# Editing a nanobody against a Streptosporangiales phosphodiesterase

Let's begin with the starting design, a nanobody, and how it sat on its target, a phosphodiesterase from Streptosporangiales, or possibly one domain of it.

Target: MRKTRAVSTDWRQEIERSGYYPGLVIDAVASALGDESAEAFVVHHEATFDPAMEMRRHITVLLLTATRLIVCHTDDHPADEPGGRPHASTTTDANQLGNIQSVALTRVVSDPANYAPGTLPSEAVLTIGLSVNWGSMANIDLEPASCSDDSCELDHGYTGAITAEPLTVRVSQAADGAESVANLLHFTSALSAATGR

Starting nanobody: QVQLVETGGGLVQAGGSLRLSCAASGSTSSINAMGWFRQAPGKEREFVATIGRSGKFTYYADSVKGRFTISRDNGKNMVYLQMHSLKPEDTAIYYCAANGGSFTPIESYYEYWGQGTQVTVSS

This is the structural model for those sequences.
Amino acid sequence: MRKTRAVSTDWRQEIERSGYYPGLVIDAVASALGDESAEAFVVHHEATFDPAMEMRRHITVLLLTATRLIVCHTDDHPADEPGGRPHASTTTDANQLGNIQSVALTRVVSDPANYAPGTLPSEAVLTIGLSVNWGSMANIDLEPASCSDDSCELDHGYTGAITAEPLTVRVSQAADGAESVANLLHFTSALSAATGR
Amino acid sequence: QVQLVETGGGLVQAGGSLRLSCAASGSTSSINAMGWFRQAPGKEREFVATIGRSGKFTYYADSVKGRFTISRDNGKNMVYLQMHSLKPEDTAIYYCAANGGSFTPIESYYEYWGQGTQVTVSS
Repeated sequence: MRKTRAVSTDWRQEIERSGYYPGLVIDAVASALGDESAEAFVVHHEATFDPAMEMRRHITVLLLTATRLIVCHTDDHPADEPGGRPHASTTTDANQLGNIQSVALTRVVSDPANYAPGTLPSEAVLTIGLSVNWGSMANIDLEPASCSDDSCELDHGYTGAITAEPLTVRVSQAADGAESVANLLHFTSALSAATGR
Repeated sequence: QVQLVETGGGLVQAGGSLRLSCAASGSTSSINAMGWFRQAPGKEREFVATIGRSGKFTYYADSVKGRFTISRDNGKNMVYLQMHSLKPEDTAIYYCAANGGSFTPIESYYEYWGQGTQVTVSS
């Protein structure tokens, strides 16, 4: 009996299930997707710790269409000032399949001396190299919050630094379940075949 | 609600060819991936092939690569499995399946299933 994963959900339902700003993430993805259909996707919600013991949460959505790879990252940001409101940023990056420079997959296998062909790895890491262009992981000038009026009721706009890093998604059986690892492997295979990488 | 009906099964000699068809009806606009799974007597059901909505994405089990071809005609709501170089090991009930979500060979993602059609390959 399959109690832990709903049968046949689309990418909207997977984002809803994450519970991480689903309305914001869905709107961003839908805008980038336009009229195309997402034929394969990965929705990955994760948390990281920094040395200050602060948990940072984000969601990464990958969608593969007949023509493009769409990447959507959503992150929390602390309030700019004490007593202010926190912010979230969502960045979408749509890349023509021909602009994908590399598709790298790392499989982590336990007990390799007894490996049987076809065994699902304990974790998988997908790293995607994109062409340099103004819409990818390159530096982006965010519109700074320009509302300095003391009577302004609007929250501050976007702020922060953007660093160029390769896109990386890590999934493990222990943390995410066997089907999540299998899905990432399959997504990677489809992306590799579509790009020739 | 989606209904899937398979046709084209039968008896064929080893080395022969057969073409399976799957007709989809009902809420077919919600379907993304369609595929084929098979179950031999005494074995668990296994993936055979799948195809995405656009027809651009196909994926095959290693055991059938180079021998089987999946194709799709969205105008007729049909999916086909062309089988060549058939072997006795291909003997099974073949099921058509459909999924509104991600293109995938993972069986648990497929929501809709046909009743199956028997393929028997004699030596």

Every structure and every verdict on binding here came from computation, with nothing measured. Numbering runs sequentially along each chain and follows no antibody scheme.

The nanobody straddled a target strand, Glu39 to Phe41, and a helix running from about Glu179 to Ala194. CDR1 and CDR2 made hydrogen bonds to the target's Glu39, with CDR2 also covering Leu64 to Ala66. CDR3 bridged strand and helix. Each candidate was made from, and compared with, the best design so far, which I'll call the template.

## G52R

Gly52, in the nanobody's CDR2, only grazed the target's Glu39. Arginine here was predicted to be severely damaging. No reliable binding pose emerged. An opposite charge near glutamate looks attractive, but there was probably no room for the side chain.

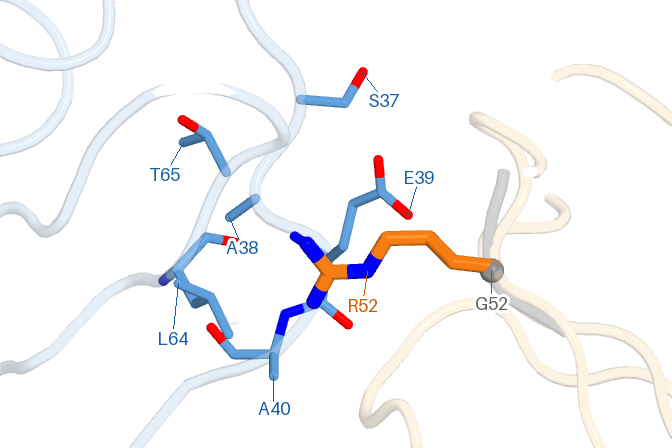
G52R laid onto the template's pose near target Ser37 to Ala40, Leu64 and Thr65, with the old side chain gray, the new one orange and target residues blue. Only one of the repeated predictions is pictured each time, with dashes for its possible hydrogen bonds; the description keeps to bonds found in a majority of the models.

## N32V + Y112S

Asn32 in CDR1 hydrogen-bonded to the backbone of the target's Glu39, while Tyr112 in CDR3 had no lasting contact. The pair was predicted to be neutral, so the template stayed. Val32 rested against Glu39, Ser112 made no steady contact either, and the nanobody's Ser102 lost its hydrogen bond to the target's Phe41 backbone. Those hydrogen bonds were apparently dispensable.

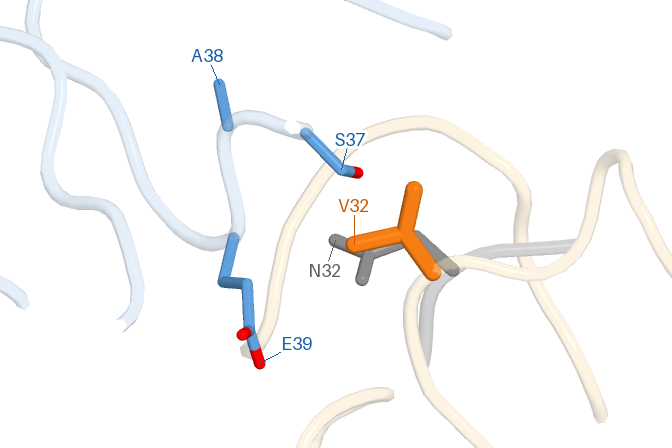
N32V beside target Ser37, Ala38 and Glu39.

## S54N + I106R

Ser54 in CDR2 hydrogen-bonded to the target's Glu39 through both backbone and side chain. Ile106 in CDR3 lay against Ala182 and Asn183 of the target helix. This candidate came out far behind in the prediction. It could not be placed with confidence. Asparagine may have spoiled the close fit around Glu39, or arginine may have been too long and polar for the helix contact.

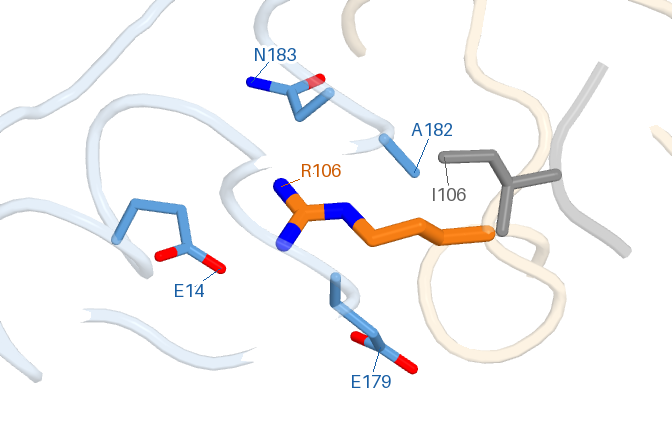
I106R with target Glu14, Glu179, Ala182 and Asn183.

## P105H

Pro105 in CDR3 leaned on the target's His186. Histidine was expected to reduce affinity sharply. The model found no dependable pose. Proline offers a compact nonpolar surface and restrains the backbone, and losing either could have unsettled the loop.

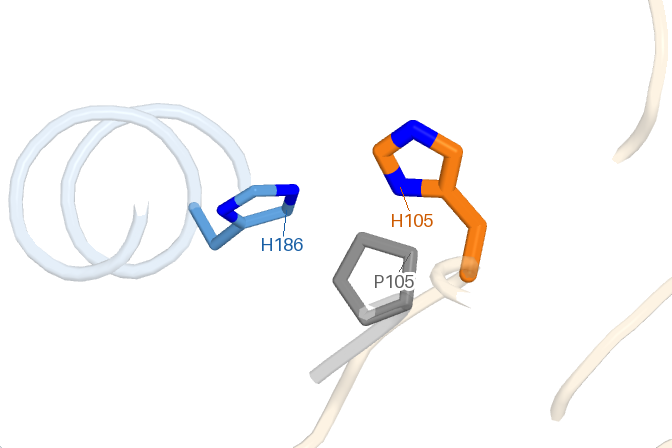
P105H next to target His186.

## F103W

Phe103 in CDR3 hydrogen-bonded through its backbone to the target's Glu39 backbone and to His186, and it pressed against His186 and Ala190. The edit was predicted to be strongly deleterious. Yet Trp103 kept the hydrogen bonds and the Ala190 contact, giving up only the packing with His186. That hardly explains so large a drop, though the bigger ring may have fitted poorly between strand and helix.

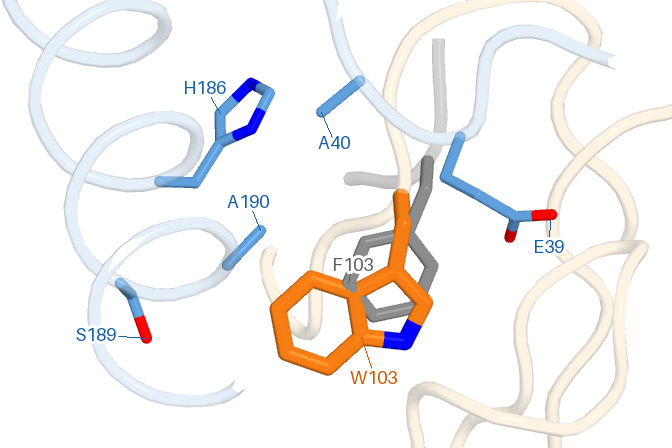
F103W among target Glu39, Ala40, His186, Ser189 and Ala190.

## S102F + I106S

In CDR3, Ser102 touched the target's Phe41 and hydrogen-bonded to its backbone, while Ile106 met the target's Ala182 and Asn183. Together the edits were predicted to be highly damaging, and no convincing complex formed. Phenylalanine may have crowded the strand, serine may have left the helix uncovered, or both.

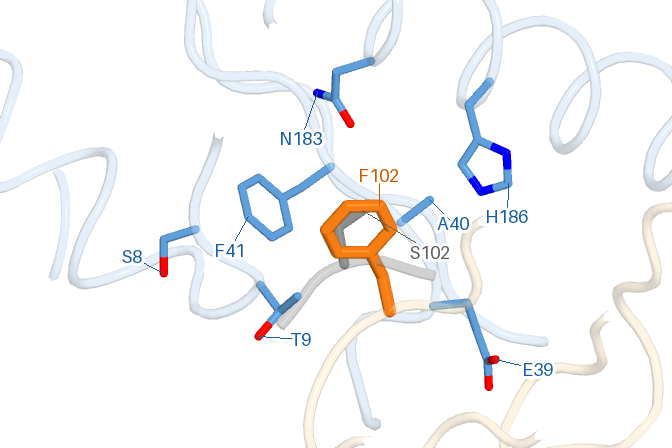
S102F near target Thr9, Glu39 to Phe41, Asn183 and His186.

## T104A

Thr104 in CDR3 made only glancing contact with the target's His186. Alanine came out ahead in the prediction, and this candidate became the template. Ala104 settled against His186, and its neighbor Phe103 gained contact with the target's Glu39 and Ala40. Removing threonine's branch, right beside the backbone, probably let the loop sit more snugly.

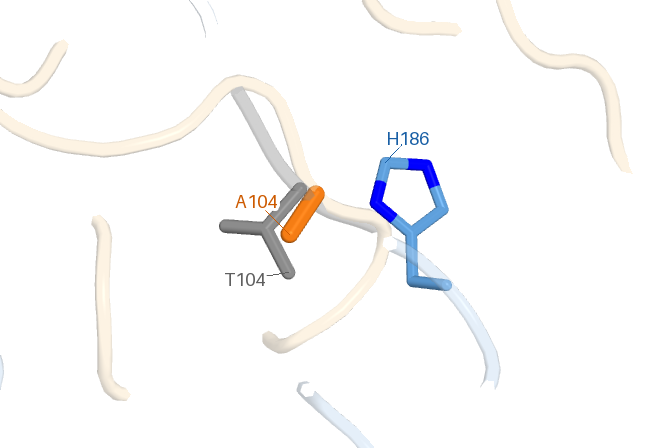
T104A beside target His186.

## N32V + E111D

Asn32 still hydrogen-bonded to the target's Glu39 backbone, and Glu111 in CDR3 touched the target's Ser8, in a loop near the chain's start. The pair was expected to enhance affinity, and both edits entered the template.

Val32 lay against Glu39, and Asp111 touched and hydrogen-bonded to the target's Thr9. The nanobody's Gly101 gained a backbone-to-backbone bond with Thr9, and its Arg53 gained packing with the target's Ser37. Against that, Ser102 lost its Phe41 hydrogen bond and Ala40 contact, and Phe57 left the target's Ala194. The shorter acid may have drawn the target loop closer, although neither edit was tested alone.

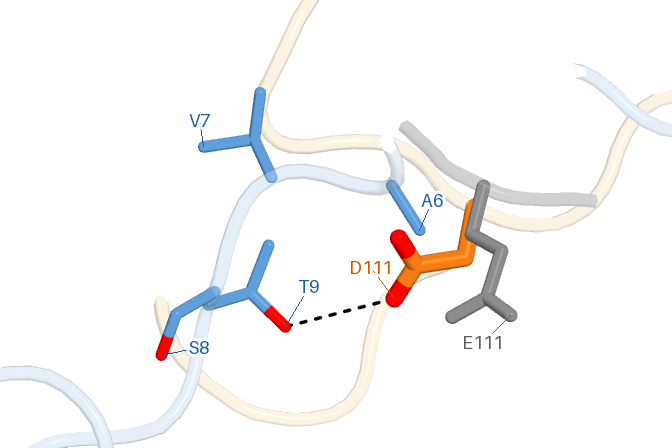
E111D alongside target Ala6, Val7, Ser8 and Thr9.

## A104V + I106V

Ala104 rested on the target's His186, and Ile106 now spanned the target's Glu179, Ala182 and Asn183. This candidate came out behind in the prediction and was set aside.

Val104 merely brushed His186, and Val106 had no steady contact. The nanobody's Ser108 lost its hydrogen bond to Glu179, and its Tyr109 left Asn183. New contacts, from Phe57 to the target's Ala194 and from Tyr109 to the target's Val7 backbone, evidently did not compensate. Valine is branched like threonine and shorter than isoleucine, so either edit could have loosened CDR3 from the helix.

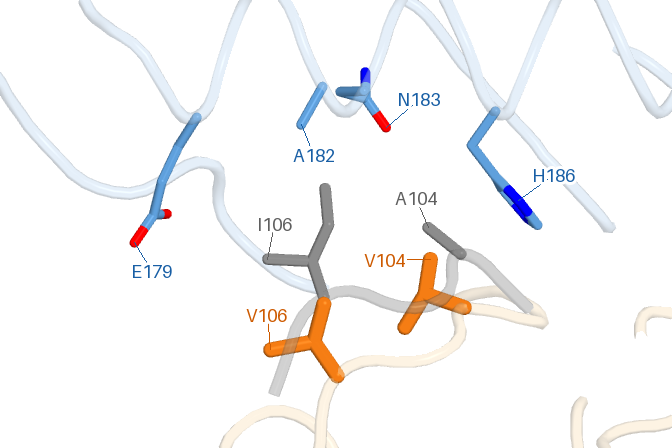
A104V + I106V facing target Glu179, Ala182, Asn183 and His186.

## G52E

The nanobody's Gly52 still just skimmed the target's Glu39. A large loss of affinity was predicted for glutamate, with no trustworthy pose. Charge repulsion may have contributed, but arginine had fared badly too, so lack of space was the simpler reading.

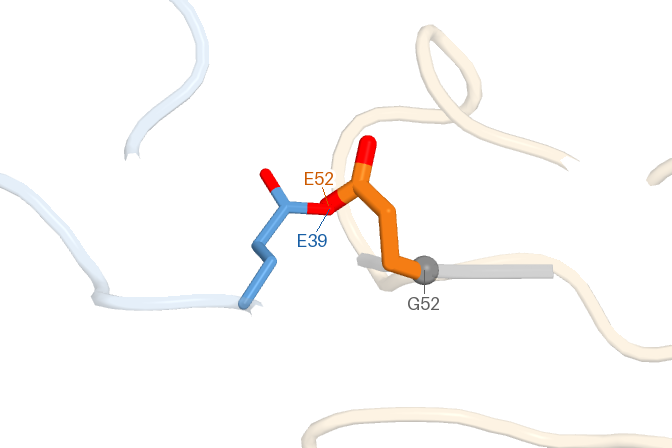
G52E laid onto the template's pose beside target Glu39.

## S54P

The nanobody's Ser54 held the target's Glu39 with backbone and side-chain hydrogen bonds. Proline was predicted to be very damaging. The model could not dock it reliably. Proline has neither a backbone NH nor a hydroxyl, so it probably stripped Glu39 of those partners, and it may also have bent CDR2.

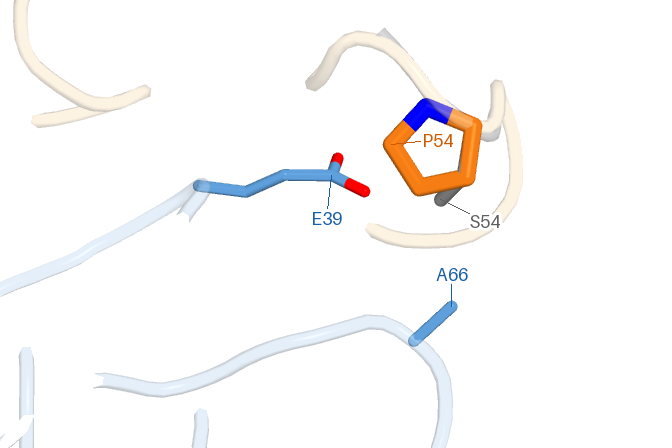
S54P laid onto the template's pose near target Glu39 and Ala66.

## G52Q + K56T

In CDR2, Gly52 lay at the edge of contact with the target's Glu39, while Lys56 touched the target's Ala66 and hydrogen-bonded to its backbone. The combination fell far behind in the prediction and had no credible pose. Even uncharged glutamine may have been too bulky at 52, though shortening Lys56 could also have mattered.

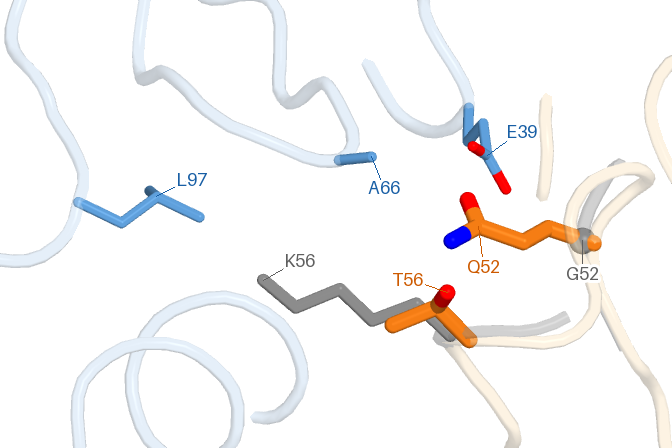
G52Q + K56T laid onto the template's pose with target Glu39, Ala66 and Leu97.

## V32N + K56V + S102G

The nanobody's Val32, Lys56 and Ser102 met the target's Glu39, Ala66 and Phe41, respectively. These edits were expected to reduce affinity greatly, and the pose became uncertain. Asparagine had been workable at 32 in the starting design, so suspicion fell on the others. Valine lacks lysine's hydrogen-bonding tip, and glycine could have made CDR3 too flexible.

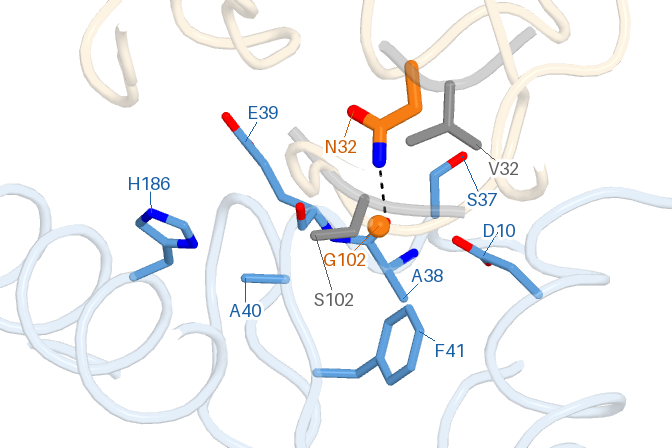
V32N and S102G near target Asp10, Ser37 to Phe41 and His186.

## G52R + A104E + P105S

Gly52 sat just by the target's Glu39, while Ala104 and Pro105 both lay against the target's His186. The prediction for this trio was strongly deleterious, with no well-defined complex. G52R and a replacement of Pro105 had each been damaging alone in earlier predictions, so little could be learned about glutamate at 104.

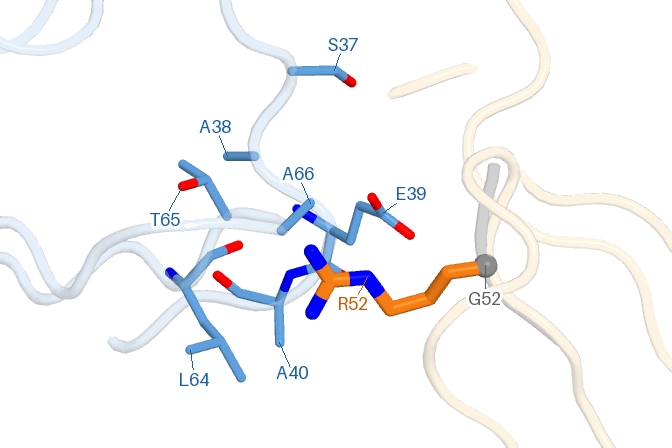
G52R laid onto the template's pose among target Ser37 to Ala40 and Leu64 to Ala66.

## R53K + S102G + D111E

Arg53 in CDR2 touched and hydrogen-bonded to the target's Ser37, and its backbone bonded to Glu39. Ser102 met the target's Phe41, and Asp111 held the target's Thr9. The candidate came out a long way behind in the prediction.

Lys53 kept only the backbone bond, and Gly102 just grazed its surroundings. Glu111 kept Thr9 and added a backbone hydrogen bond to the target's Arg5, while the nanobody's Phe57 gained the target's Ala190 and Ala194. The losses at Ser37 and Phe41 seemed the likelier cause, though the edits could not be separated.

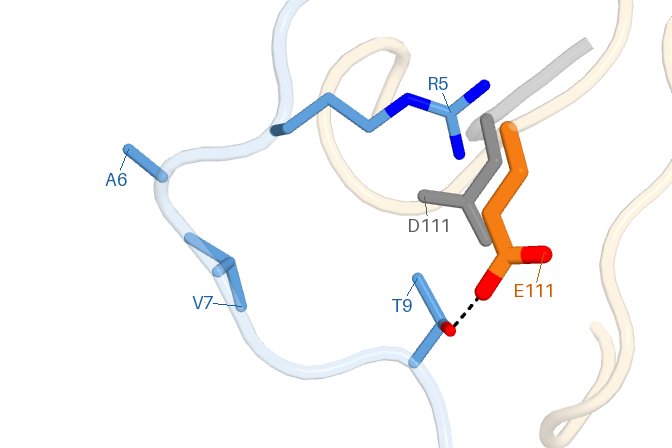
D111E with target Arg5, Ala6, Val7 and Thr9.

## Y59F + A104L + Y112S

Tyr59 in CDR2 and Ala104 in CDR3 both touched the target's His186, and Tyr112 still had no lasting partner. The set was predicted to be advantageous and became the template.

Phe59 spread across the target's His186, Ser189 and Ala190, while Leu104 reached the target's Ala40, His186 and Phe187. Ser112 stayed clear. The nanobody's Ile106 gained contact with His186, Tyr109 hydrogen-bonded to the target's Asn183, and Phe103 traded packing on His186 for Glu39. Dropping tyrosine's hydroxyl may have allowed a closer fit, and leucine, which branches farther out than threonine or valine, may have filled the space between strand and helix. No single edit could be credited.

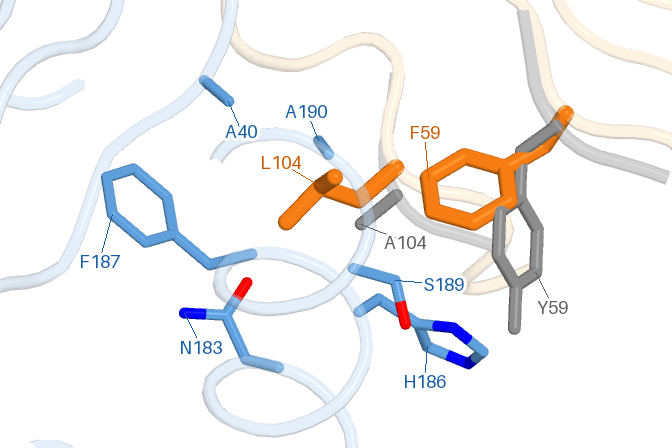
Y59F + A104L against target Ala40, Asn183, His186, Phe187, Ser189 and Ala190.

## The resulting design

That candidate was the best overall, far ahead of the start in the prediction and with a confidently modelled interface. It carried N32V + Y59F + T104L + E111D + Y112S.

Final nanobody: QVQLVETGGGLVQAGGSLRLSCAASGSTSSIVAMGWFRQAPGKEREFVATIGRSGKFTFYADSVKGRFTISRDNGKNMVYLQMHSLKPEDTAIYYCAANGGSFLPIESYYDSWGQGTQVTVSS

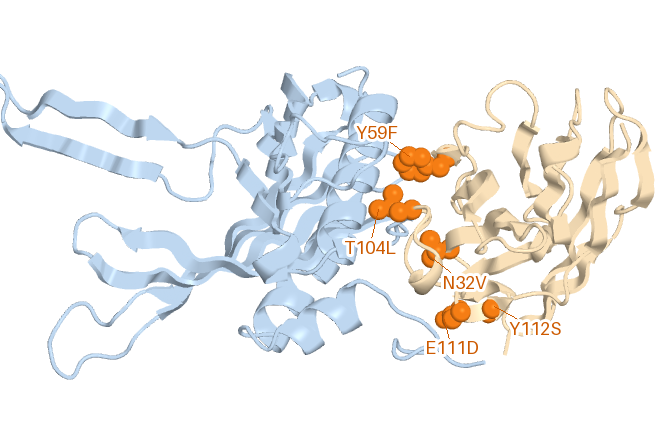
The whole final complex, with the target pale blue, the nanobody pale orange and side chains that differ from the start as orange spheres.

## What this target wants

At the target's Glu39, the predictions favored a close-fitting CDR2, with glycine at 52 and Ser54 supplying hydrogen bonds. The best designs also kept Arg53 at the target's Ser37, Lys56 and Phe57 over the target's Ala66 region, and a small Ser102 against the target's Phe41.

Around the target's His186, they favored well-fitted nonpolar side chains: phenylalanine at 103, proline at 105, alanine or leucine at 104 and, on evidence from combined edits, phenylalanine at 59 and isoleucine at 106. Polar residues served the rim, where Ser108, Tyr109 and Asp111 ended up hydrogen-bonded to the target's Glu179, Asn183 and Ser8 backbone, respectively. Positions 32 and 112 appeared more forgiving.

The predictions argued against bulk at 52, proline at 54, tryptophan at 103 and replacing Pro105. More tentatively, they disfavored branching close to the backbone at 104 and shortening the side chains at 56, 102 or 106.